Q: What are the two chains, and how does the starting design sit?
A: The target is an HPF/RaiA family ribosome-associated protein from Myxococcia, perhaps only one domain of it. The binder is a nanobody, numbered straight along its chain rather than by an antibody scheme.

Target: MMMPVQMTFRHVPLKDETFTLIQDLSGQLGRTWRDITRCHVVVDREQRRRRRRGRYRVRVLMSVPGRRLVADRERDHVGGEEALRATVLDAFDAAARLLADDHDRRIAARGAGRRRQDEASPVRAVPIIPEQAPCAWP
Starting design: QVQLQESGGGLVQPGGSLRLSCAASGTLVSLNTMGWYRQAPGKERELVASISSNGNIGYAESVEGRFTISRDNVKNTLYLQMNSLKPEDTAMYYCRDTNKDSWGQGTQVTVSS

Predicted structure:
Amino acid sequence: MMMPVQMTFRHVPLKDETFTLIQDLSGQLGRTWRDITRCHVVVDREQRRRRRRGRYRVRVLMSVPGRRLVADRERDHVGGEEALRATVLDAFDAAARLLADDHDRRIAARGAGRRRQDEASPVRAVPIIPEQAPCAWP
Amino acid sequence: QVQLQESGGGLVQPGGSLRLSCAASGTLVSLNTMGWYRQAPGKERELVASISSNGNIGYAESVEGRFTISRDNVKNTLYLQMNSLKPEDTAMYYCRDTNKDSWGQGTQVTVSS
Repeated sequence: MMMPVQMTFRHVPLKDETFTLIQDLSGQLGRTWRDITRCHVVVDREQRRRRRRGRYRVRVLMSVPGRRLVADRERDHVGGEEALRATVLDAFDAAARLLADDHDRRIAARGAGRRRQDEASPVRAVPIIPEQAPCAWP
Repeated sequence: QVQLQESGGGLVQPGGSLRLSCAASGTLVSLNTMGWYRQAPGKERELVASISSNGNIGYAESVEGRFTISRDNVKNTLYLQMNSLKPEDTAMYYCRDTNKDSWGQGTQVTVSS
């Protein structure tokens, strides 16, 4: 069964093109990392008071056993749809790197010492982000 | 021929709830990306909720937390549960099968005191 994804579009219209892009990227991610149990993608266009122009921000919030991982990327929205697409790609590239680094740390911890395996690895990258990862998962 | 028929609209007070239904024939809601659009007078049609065949769901911020898209594959019907309705939700609501590029005729939702 493929990993289901919930998406939220804030200050950016929900469009079929972006929905489809995120669906494709999350599908690729879920095929590689089978232990992701939940995924929520927040697409936002933020206004910055020091910058006259807004920025696109994409957050990929992933639940894995014992932890939550968050990839978070921004770009100036100059270029419109291309900038949004690039921000989505950046965020999923970052998500893949977080999952790979997490996997490598788990492997290294096994090789280095068995006892510490009874304790969960230190939780990093904001395991609880109520504003960014609402518990609105069905 | 693909046919989509919306129902469940009506007049409701602010804070109220409605459930819209979209009965489909000639297509299977379980195999396609289905969406709910709305259009208020003088405004562009906007997509407010979408569900893919794999169960991926997207919401516009304006309705997130208040609206829930779902489907019943046995009845071949798409739903939009609309809670905490606001006057800004007043619009004609349309069901769309995105893969077939097919639209229903719409159901009116009016939220006023």

No lab measurement stands behind what follows: the structures are modelled, and each effect is called from a structure prediction model's own score for the interface.

In the model, the nanobody lies against one edge strand of the target (Val5 to Arg10), the loops beside it and a helix carrying Asp16, Phe19 and Gln23. Binder residues Ile57 and Tyr59, in CDR2, and Glu61, just after it, pair backbone to backbone with target Val5, Met7 and Phe9. Binder Ser50 and Ser52 pack against target Phe19, and Ser52 also hydrogen-bonds to Gln23. Binder Asn56 reaches both Val5 and Gln23. From CDR3, binder Arg96 forms a salt bridge with target Asp16, which binder Tyr37 also hydrogen-bonds. Framework residue Leu47 packs on target Leu14.

Q: Take Ser53→Tyr, in CDR2. What does this swap do?
A: Predicted affinity falls, so the starting design remains the running best. Ser53 has no lasting contact with the target, and the model cannot settle where the tyrosine goes. A likely reason is size: a large aromatic ring replaces a very small side chain without finding a partner.

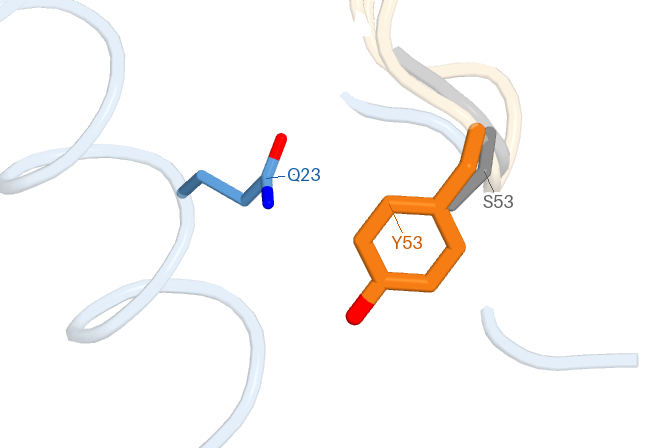
Close-up of Ser53→Tyr near target Gln23, with the old side chain gray, the new one orange and the target blue. Here and below, any dashes link polar atoms that lie close in one sampled model; the text counts only contacts that most of the models share.

Q: And Tyr59→Leu, on the strand-pairing stretch of CDR2?
A: Predicted affinity holds steady, and the swap is not kept. Tyr59 pairs with target Met7 and Phe9 through its backbone, and Leu59 makes the same bonds. The tyrosine's ring and hydroxyl therefore seem to matter little here, since the pairing doesn't depend on them.

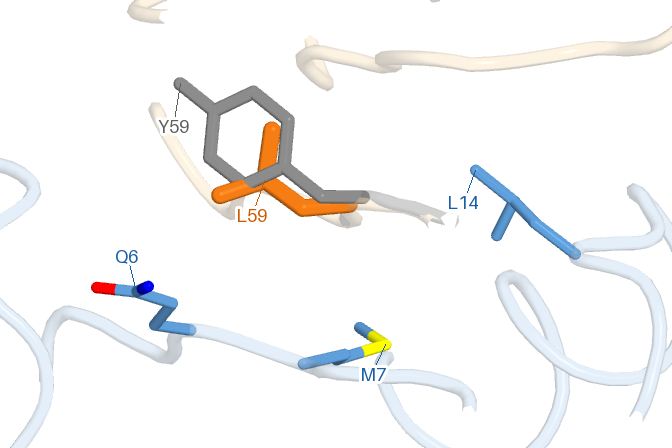
Close-up of Tyr59→Leu with target Gln6, Met7 and Leu14.

Q: What about Asn54→Ser, at the tip of CDR2?
A: This design scores level with the running best, which stays as it is. Asn54 only grazes target Met2, and the shorter serine loses even that. With so little contact at stake, a neutral result is unsurprising.

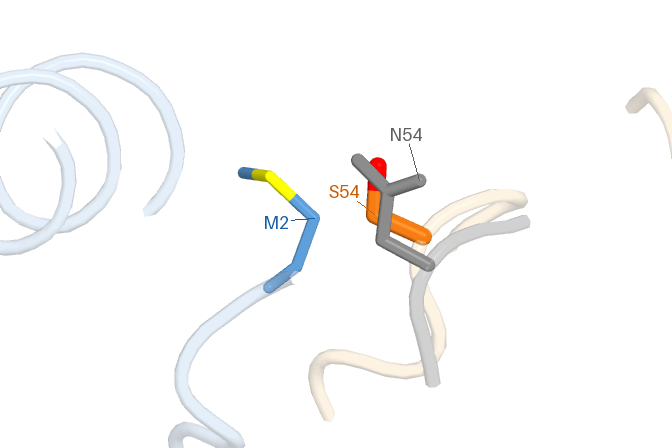
Close-up of Asn54→Ser with target Met2.

Q: Gly58 lies between Ile57 and Tyr59. What happens with Gly58→Leu?
A: It scores far below the running best and is dropped. Gly58 lightly touches target Met7, Leu14 and Phe19, while the leucine has no reliable modelled position. Glycine has no side chain, so the added bulk probably doesn't fit at this close approach.

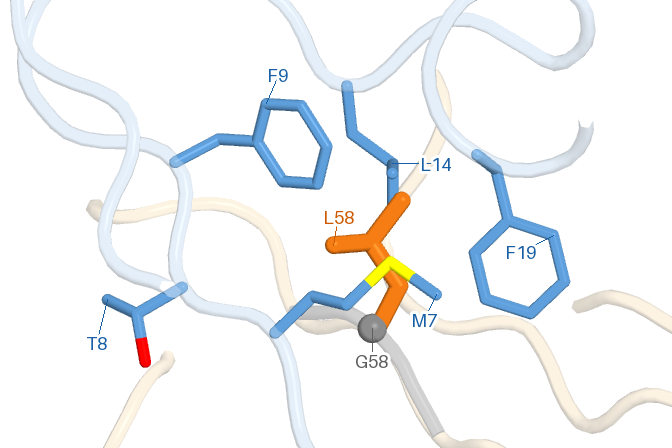
Close-up of Gly58→Leu, laid onto the earlier design's pose, with target Met7, Thr8, Phe9, Leu14 and Phe19.

Q: Does Gly58→Arg, long and positively charged, behave differently?
A: It too scores below the running best, which is unchanged. The glycine's light touches on Met7, Leu14 and Phe19 give way to an arginine whose placement is uncertain. Bulk is again the simplest explanation, and a positive charge doesn't rescue it.

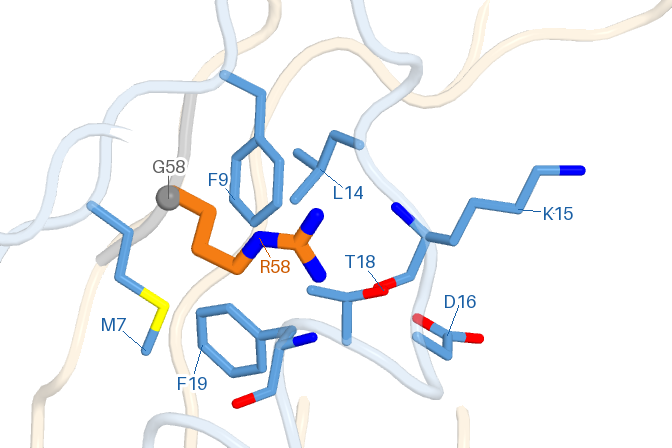
Close-up of Gly58→Arg, laid onto the earlier design's pose, with target Met7, Phe9, Leu14, Lys15, Asp16, Thr18 and Phe19.

Q: Next is Gly55→Asp, near the CDR2 tip. How does it fare?
A: Predicted affinity rises, and this design becomes the running best, so Asp55 is carried forward. The contacts hardly explain it: both glycine and aspartate just brush target Pro4 and Val5. The swap does add a negative charge, which may help at longer range on a target rich in arginine, but no new bond shows this.

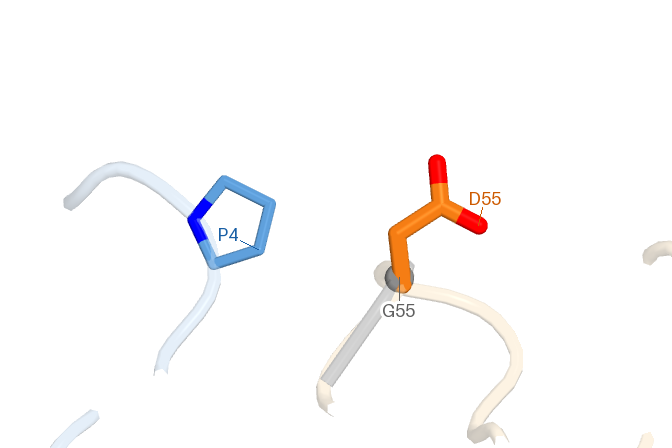
Close-up of Gly55→Asp with target Pro4.

Q: On that background, what does Ile57→Leu do?
A: It makes no real difference to the score, and Ile57 stays. Both residues pair backbone to backbone with target Val5 and Met7. The two side chains are also alike in size and greasiness, so little is expected to change.

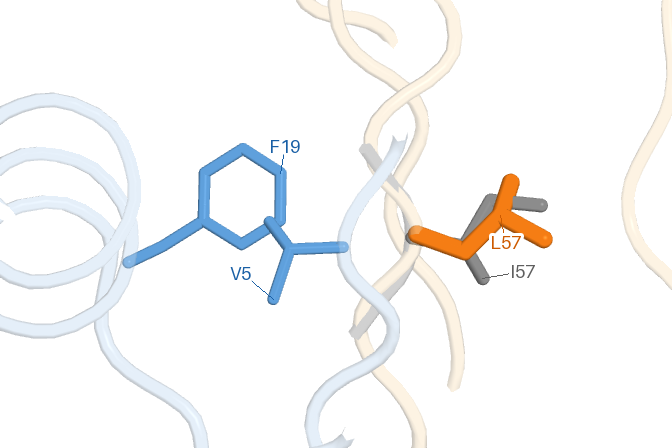
Close-up of Ile57→Leu with target Val5 and Phe19.

Q: Thr33 is in CDR1, facing the helix. What about Thr33→Asp?
A: Predicted affinity falls steeply, and the running best keeps its threonine. Thr33 packs on target Phe19, whereas the aspartate can't be placed with confidence. A charged group is probably a poor neighbor for that aromatic ring.

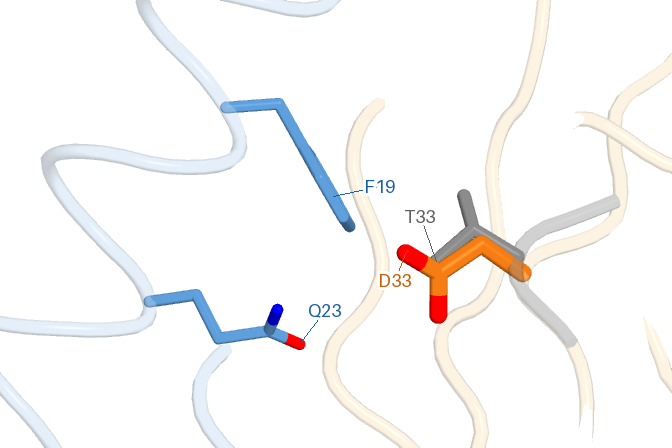
Close-up of Thr33→Asp with target Phe19 and Gln23.

Q: Ser50→Met puts a longer, greasy side chain at the start of CDR2. Does it change the outcome?
A: No, the design scores about even with the running best, and Ser50 is retained. Serine packs on target Phe19; methionine does so too and adds Leu14. More greasy contact evidently doesn't guarantee a better score, and the contacts don't show what offsets it.

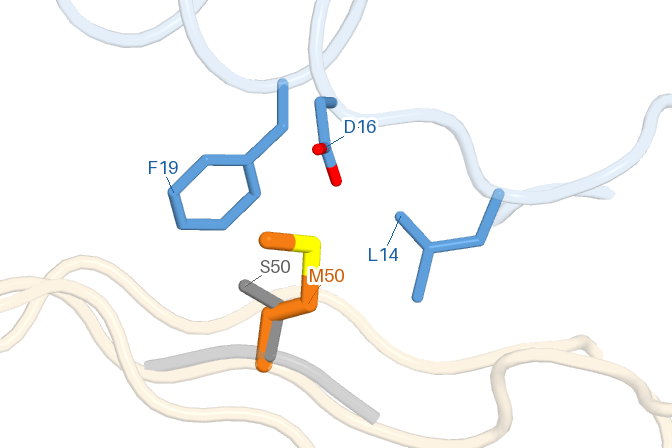
Close-up of Ser50→Met with target Leu14, Asp16 and Phe19.

Q: Gly58→Ser is a much smaller change at that glycine. How does it do?
A: It scores far below the running best, so Gly58 remains. The glycine's slight contacts with Met7, Leu14 and Phe19 are replaced by a serine with no dependable position. If bulk is the problem, even a very small side chain seems to be too much.

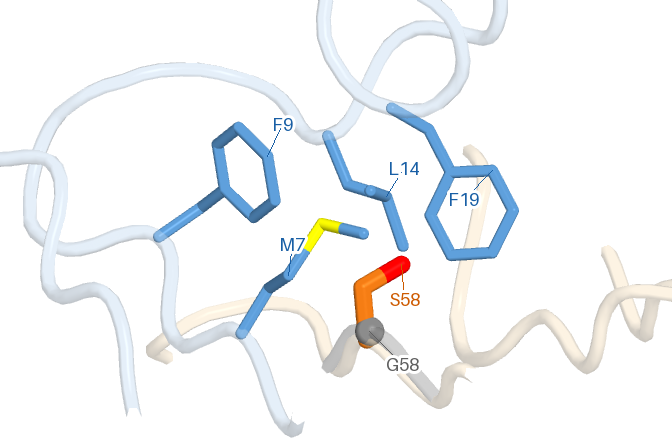
Close-up of Gly58→Ser, laid onto the earlier design's pose, with target Met7, Phe9, Leu14 and Phe19.

Q: What does Asn54→Ser do now that Asp55 is next door?
A: Predicted affinity is essentially unchanged, as it was before Asp55 arrived, and Asn54 stays. Either residue merely skims target Pro4. Neither has a firm partner here, which fits the flat result.

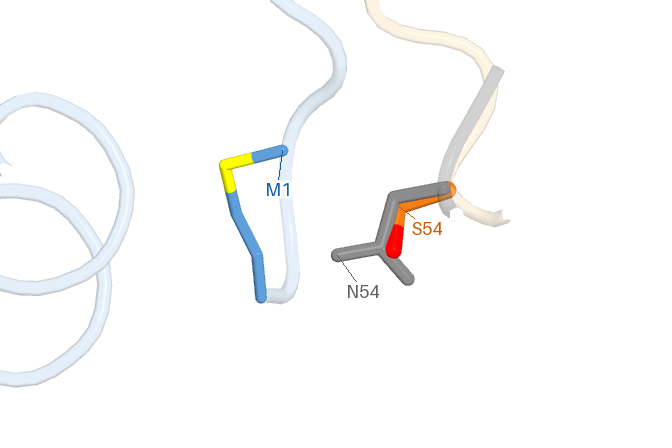
Close-up of Asn54→Ser with target Met1.

Q: How about Tyr59→Pro, in the strand pairing?
A: The score drops far below the running best, which keeps Tyr59. The tyrosine's backbone bonds to target Met7 and Phe9 are no longer modelled with any confidence. Proline lacks the backbone hydrogen that other residues use in such pairing, a likely reason why it fails where leucine was tolerated.

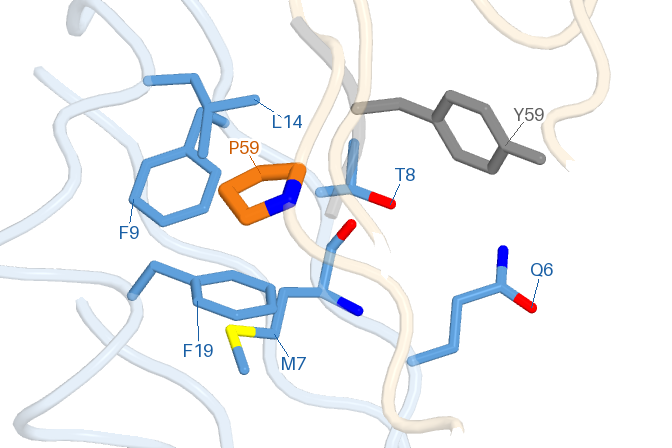
Close-up of Tyr59→Pro, laid onto the earlier design's pose, with target Gln6, Met7, Thr8, Phe9, Leu14 and Phe19.

Q: And Gly58→Val?
A: Predicted affinity falls sharply, and the glycine stays. Its light contacts with Met7, Leu14 and Phe19 are lost to a valine that the model can't position reliably. The side chain is greasy, like its surroundings, so lack of room remains the likelier cause.

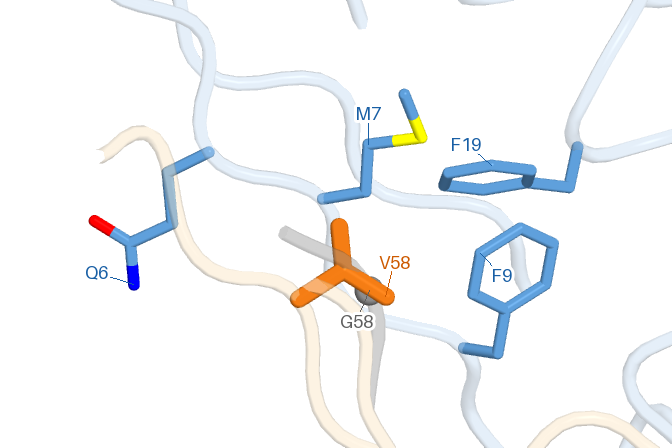
Close-up of Gly58→Val with target Gln6, Met7, Phe9 and Phe19.

Q: Asp55→Gln removes the charge but keeps a polar side chain. What is the result?
A: It scores below the running best, so Asp55 is kept. Both residues only brush target Pro4 and Val5, so the contacts don't separate them. The loss does fit the idea that the negative charge is useful at this position.

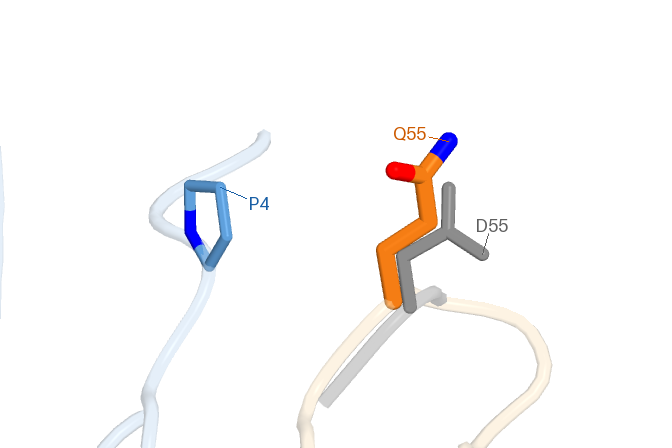
Close-up of Asp55→Gln with target Pro4.

Q: Asn56 contacts both the strand and the helix. What does Asn56→Ser do?
A: Predicted affinity rises by a large margin, and Ser56 joins Asp55 in the new running best. The serine keeps the asparagine's hydrogen bond to the backbone of target Val5 and its packing there, but gives up the bond to Gln23.

Other contacts shift as well. Binder Leu47 now also packs on target Lys15 and Asp16, and binder Asn54 hydrogen-bonds to the backbone of Met3. Meanwhile Tyr59 loses its pairing with Met7 and Phe9, and Glu61 loses its own with Phe9. The smaller side chain may let the nanobody settle differently, though this mix of gains and losses doesn't account for the size of the effect.

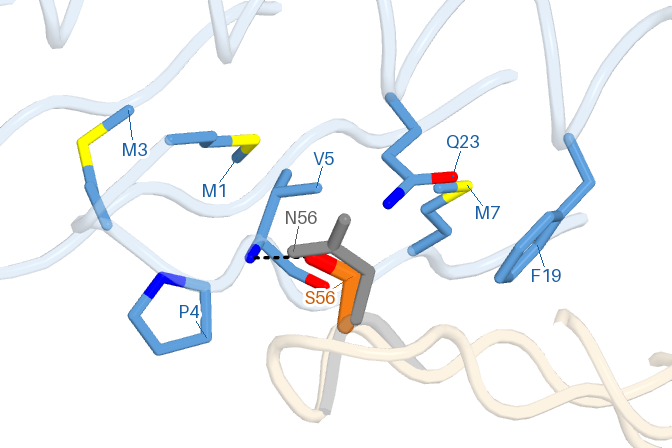
Close-up of Asn56→Ser with target Met1, Met3, Pro4, Val5, Met7, Phe19 and Gln23.

Q: Leu31→Lys is in CDR1. Where does that lead?
A: Predicted affinity rises again, and Lys31 is carried forward with Asp55 and Ser56. Neither leucine nor lysine holds a steady contact with the target, so the interface offers no direct explanation. The swap trades a greasy side chain for a charged one, which generally suits a position exposed to water.

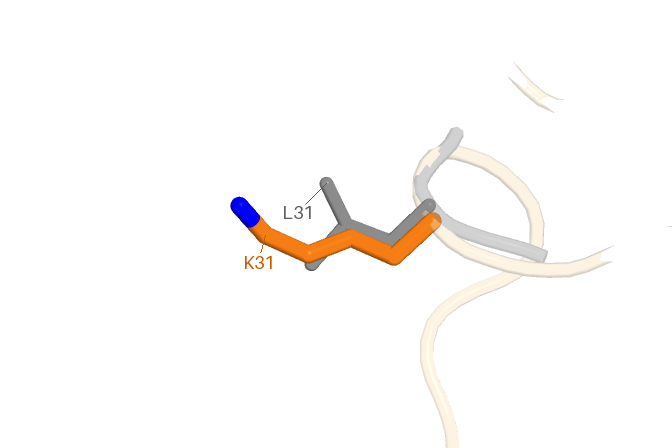
Close-up of Leu31→Lys, with no target residue close enough to be drawn.

Q: What if Gly58→Glu puts a negative charge beside the strand?
A: It scores far below the running best, and Gly58 stays. The light contacts with Met7, Leu14 and Phe19 give way to a glutamate without a trustworthy position. Size again suffices as an explanation, whatever the charge adds.

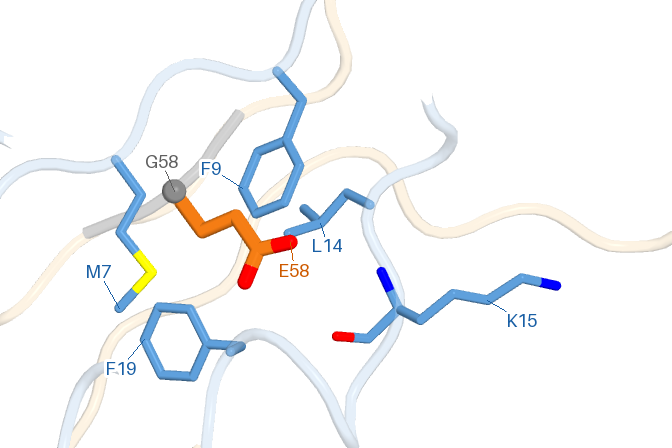
Close-up of Gly58→Glu, laid onto the earlier design's pose, with target Met7, Phe9, Leu14, Lys15 and Phe19.

Q: And Ile57→Thr?
A: The score stays about where it was, so Ile57 is kept. Threonine preserves the backbone pairing with target Val5 and Met7. That shared pairing probably matters more than whether the side chain is greasy or partly polar.

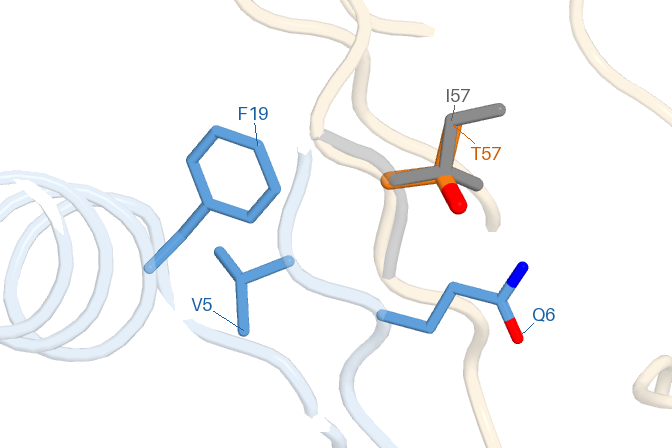
Close-up of Ile57→Thr with target Val5, Gln6 and Phe19.

Q: Which design stands at the end?
A: The best overall is the starting design with Leu31→Lys, Gly55→Asp and Asn56→Ser, and it scores far above the start.

Final design: QVQLQESGGGLVQPGGSLRLSCAASGTLVSKNTMGWYRQAPGKERELVASISSNDSIGYAESVEGRFTISRDNVKNTLYLQMNSLKPEDTAMYYCRDTNKDSWGQGTQVTVSS

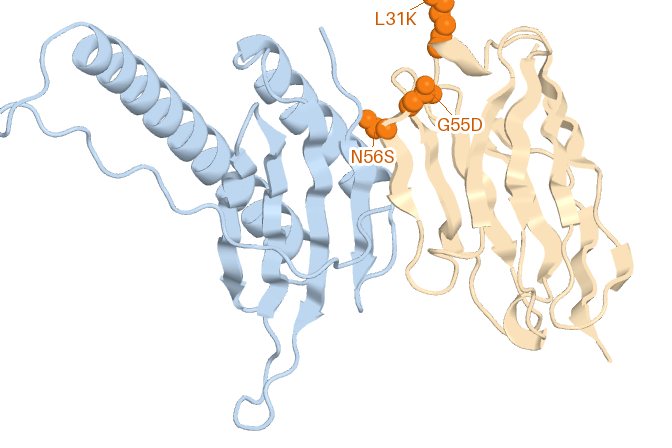
The whole final complex, with the target pale blue, the binder pale orange and the changed side chains as orange spheres.

Q: So what does this target want from a binder?
A: The predictions favor a CDR2 that lies close along the target's edge strand. Position 57 should keep its backbone pairing with Val5 and Met7; isoleucine, leucine and threonine all manage that. Position 58 should stay glycine, since all five replacements lose. At 59, leucine matches tyrosine but proline is best avoided, although those tests came before Ser56, after which Tyr59's pairing is no longer seen.

At 56, a small polar residue that holds Val5 is favored over asparagine. At 55, aspartate beats both glycine and glutamine, which hints at a role for negative charge. Asn54 could be serine without cost earlier, but it now bonds to Met3, and that swap hasn't been retried.

Around target Phe19, small side chains at 33, 50 and 52 pack well. Aspartate at 33 is to be avoided, while methionine at 50 brings no gain. Arg96 and Tyr37 hold Asp16, Leu47 covers Leu14 and its neighbors, and Glu64 now forms a salt bridge with Arg10; these look worth keeping, though none was varied. Away from the contacts, lysine at 31 is favored over leucine, and tyrosine at 53 is not. Whether any of these designs really binds remains unknown.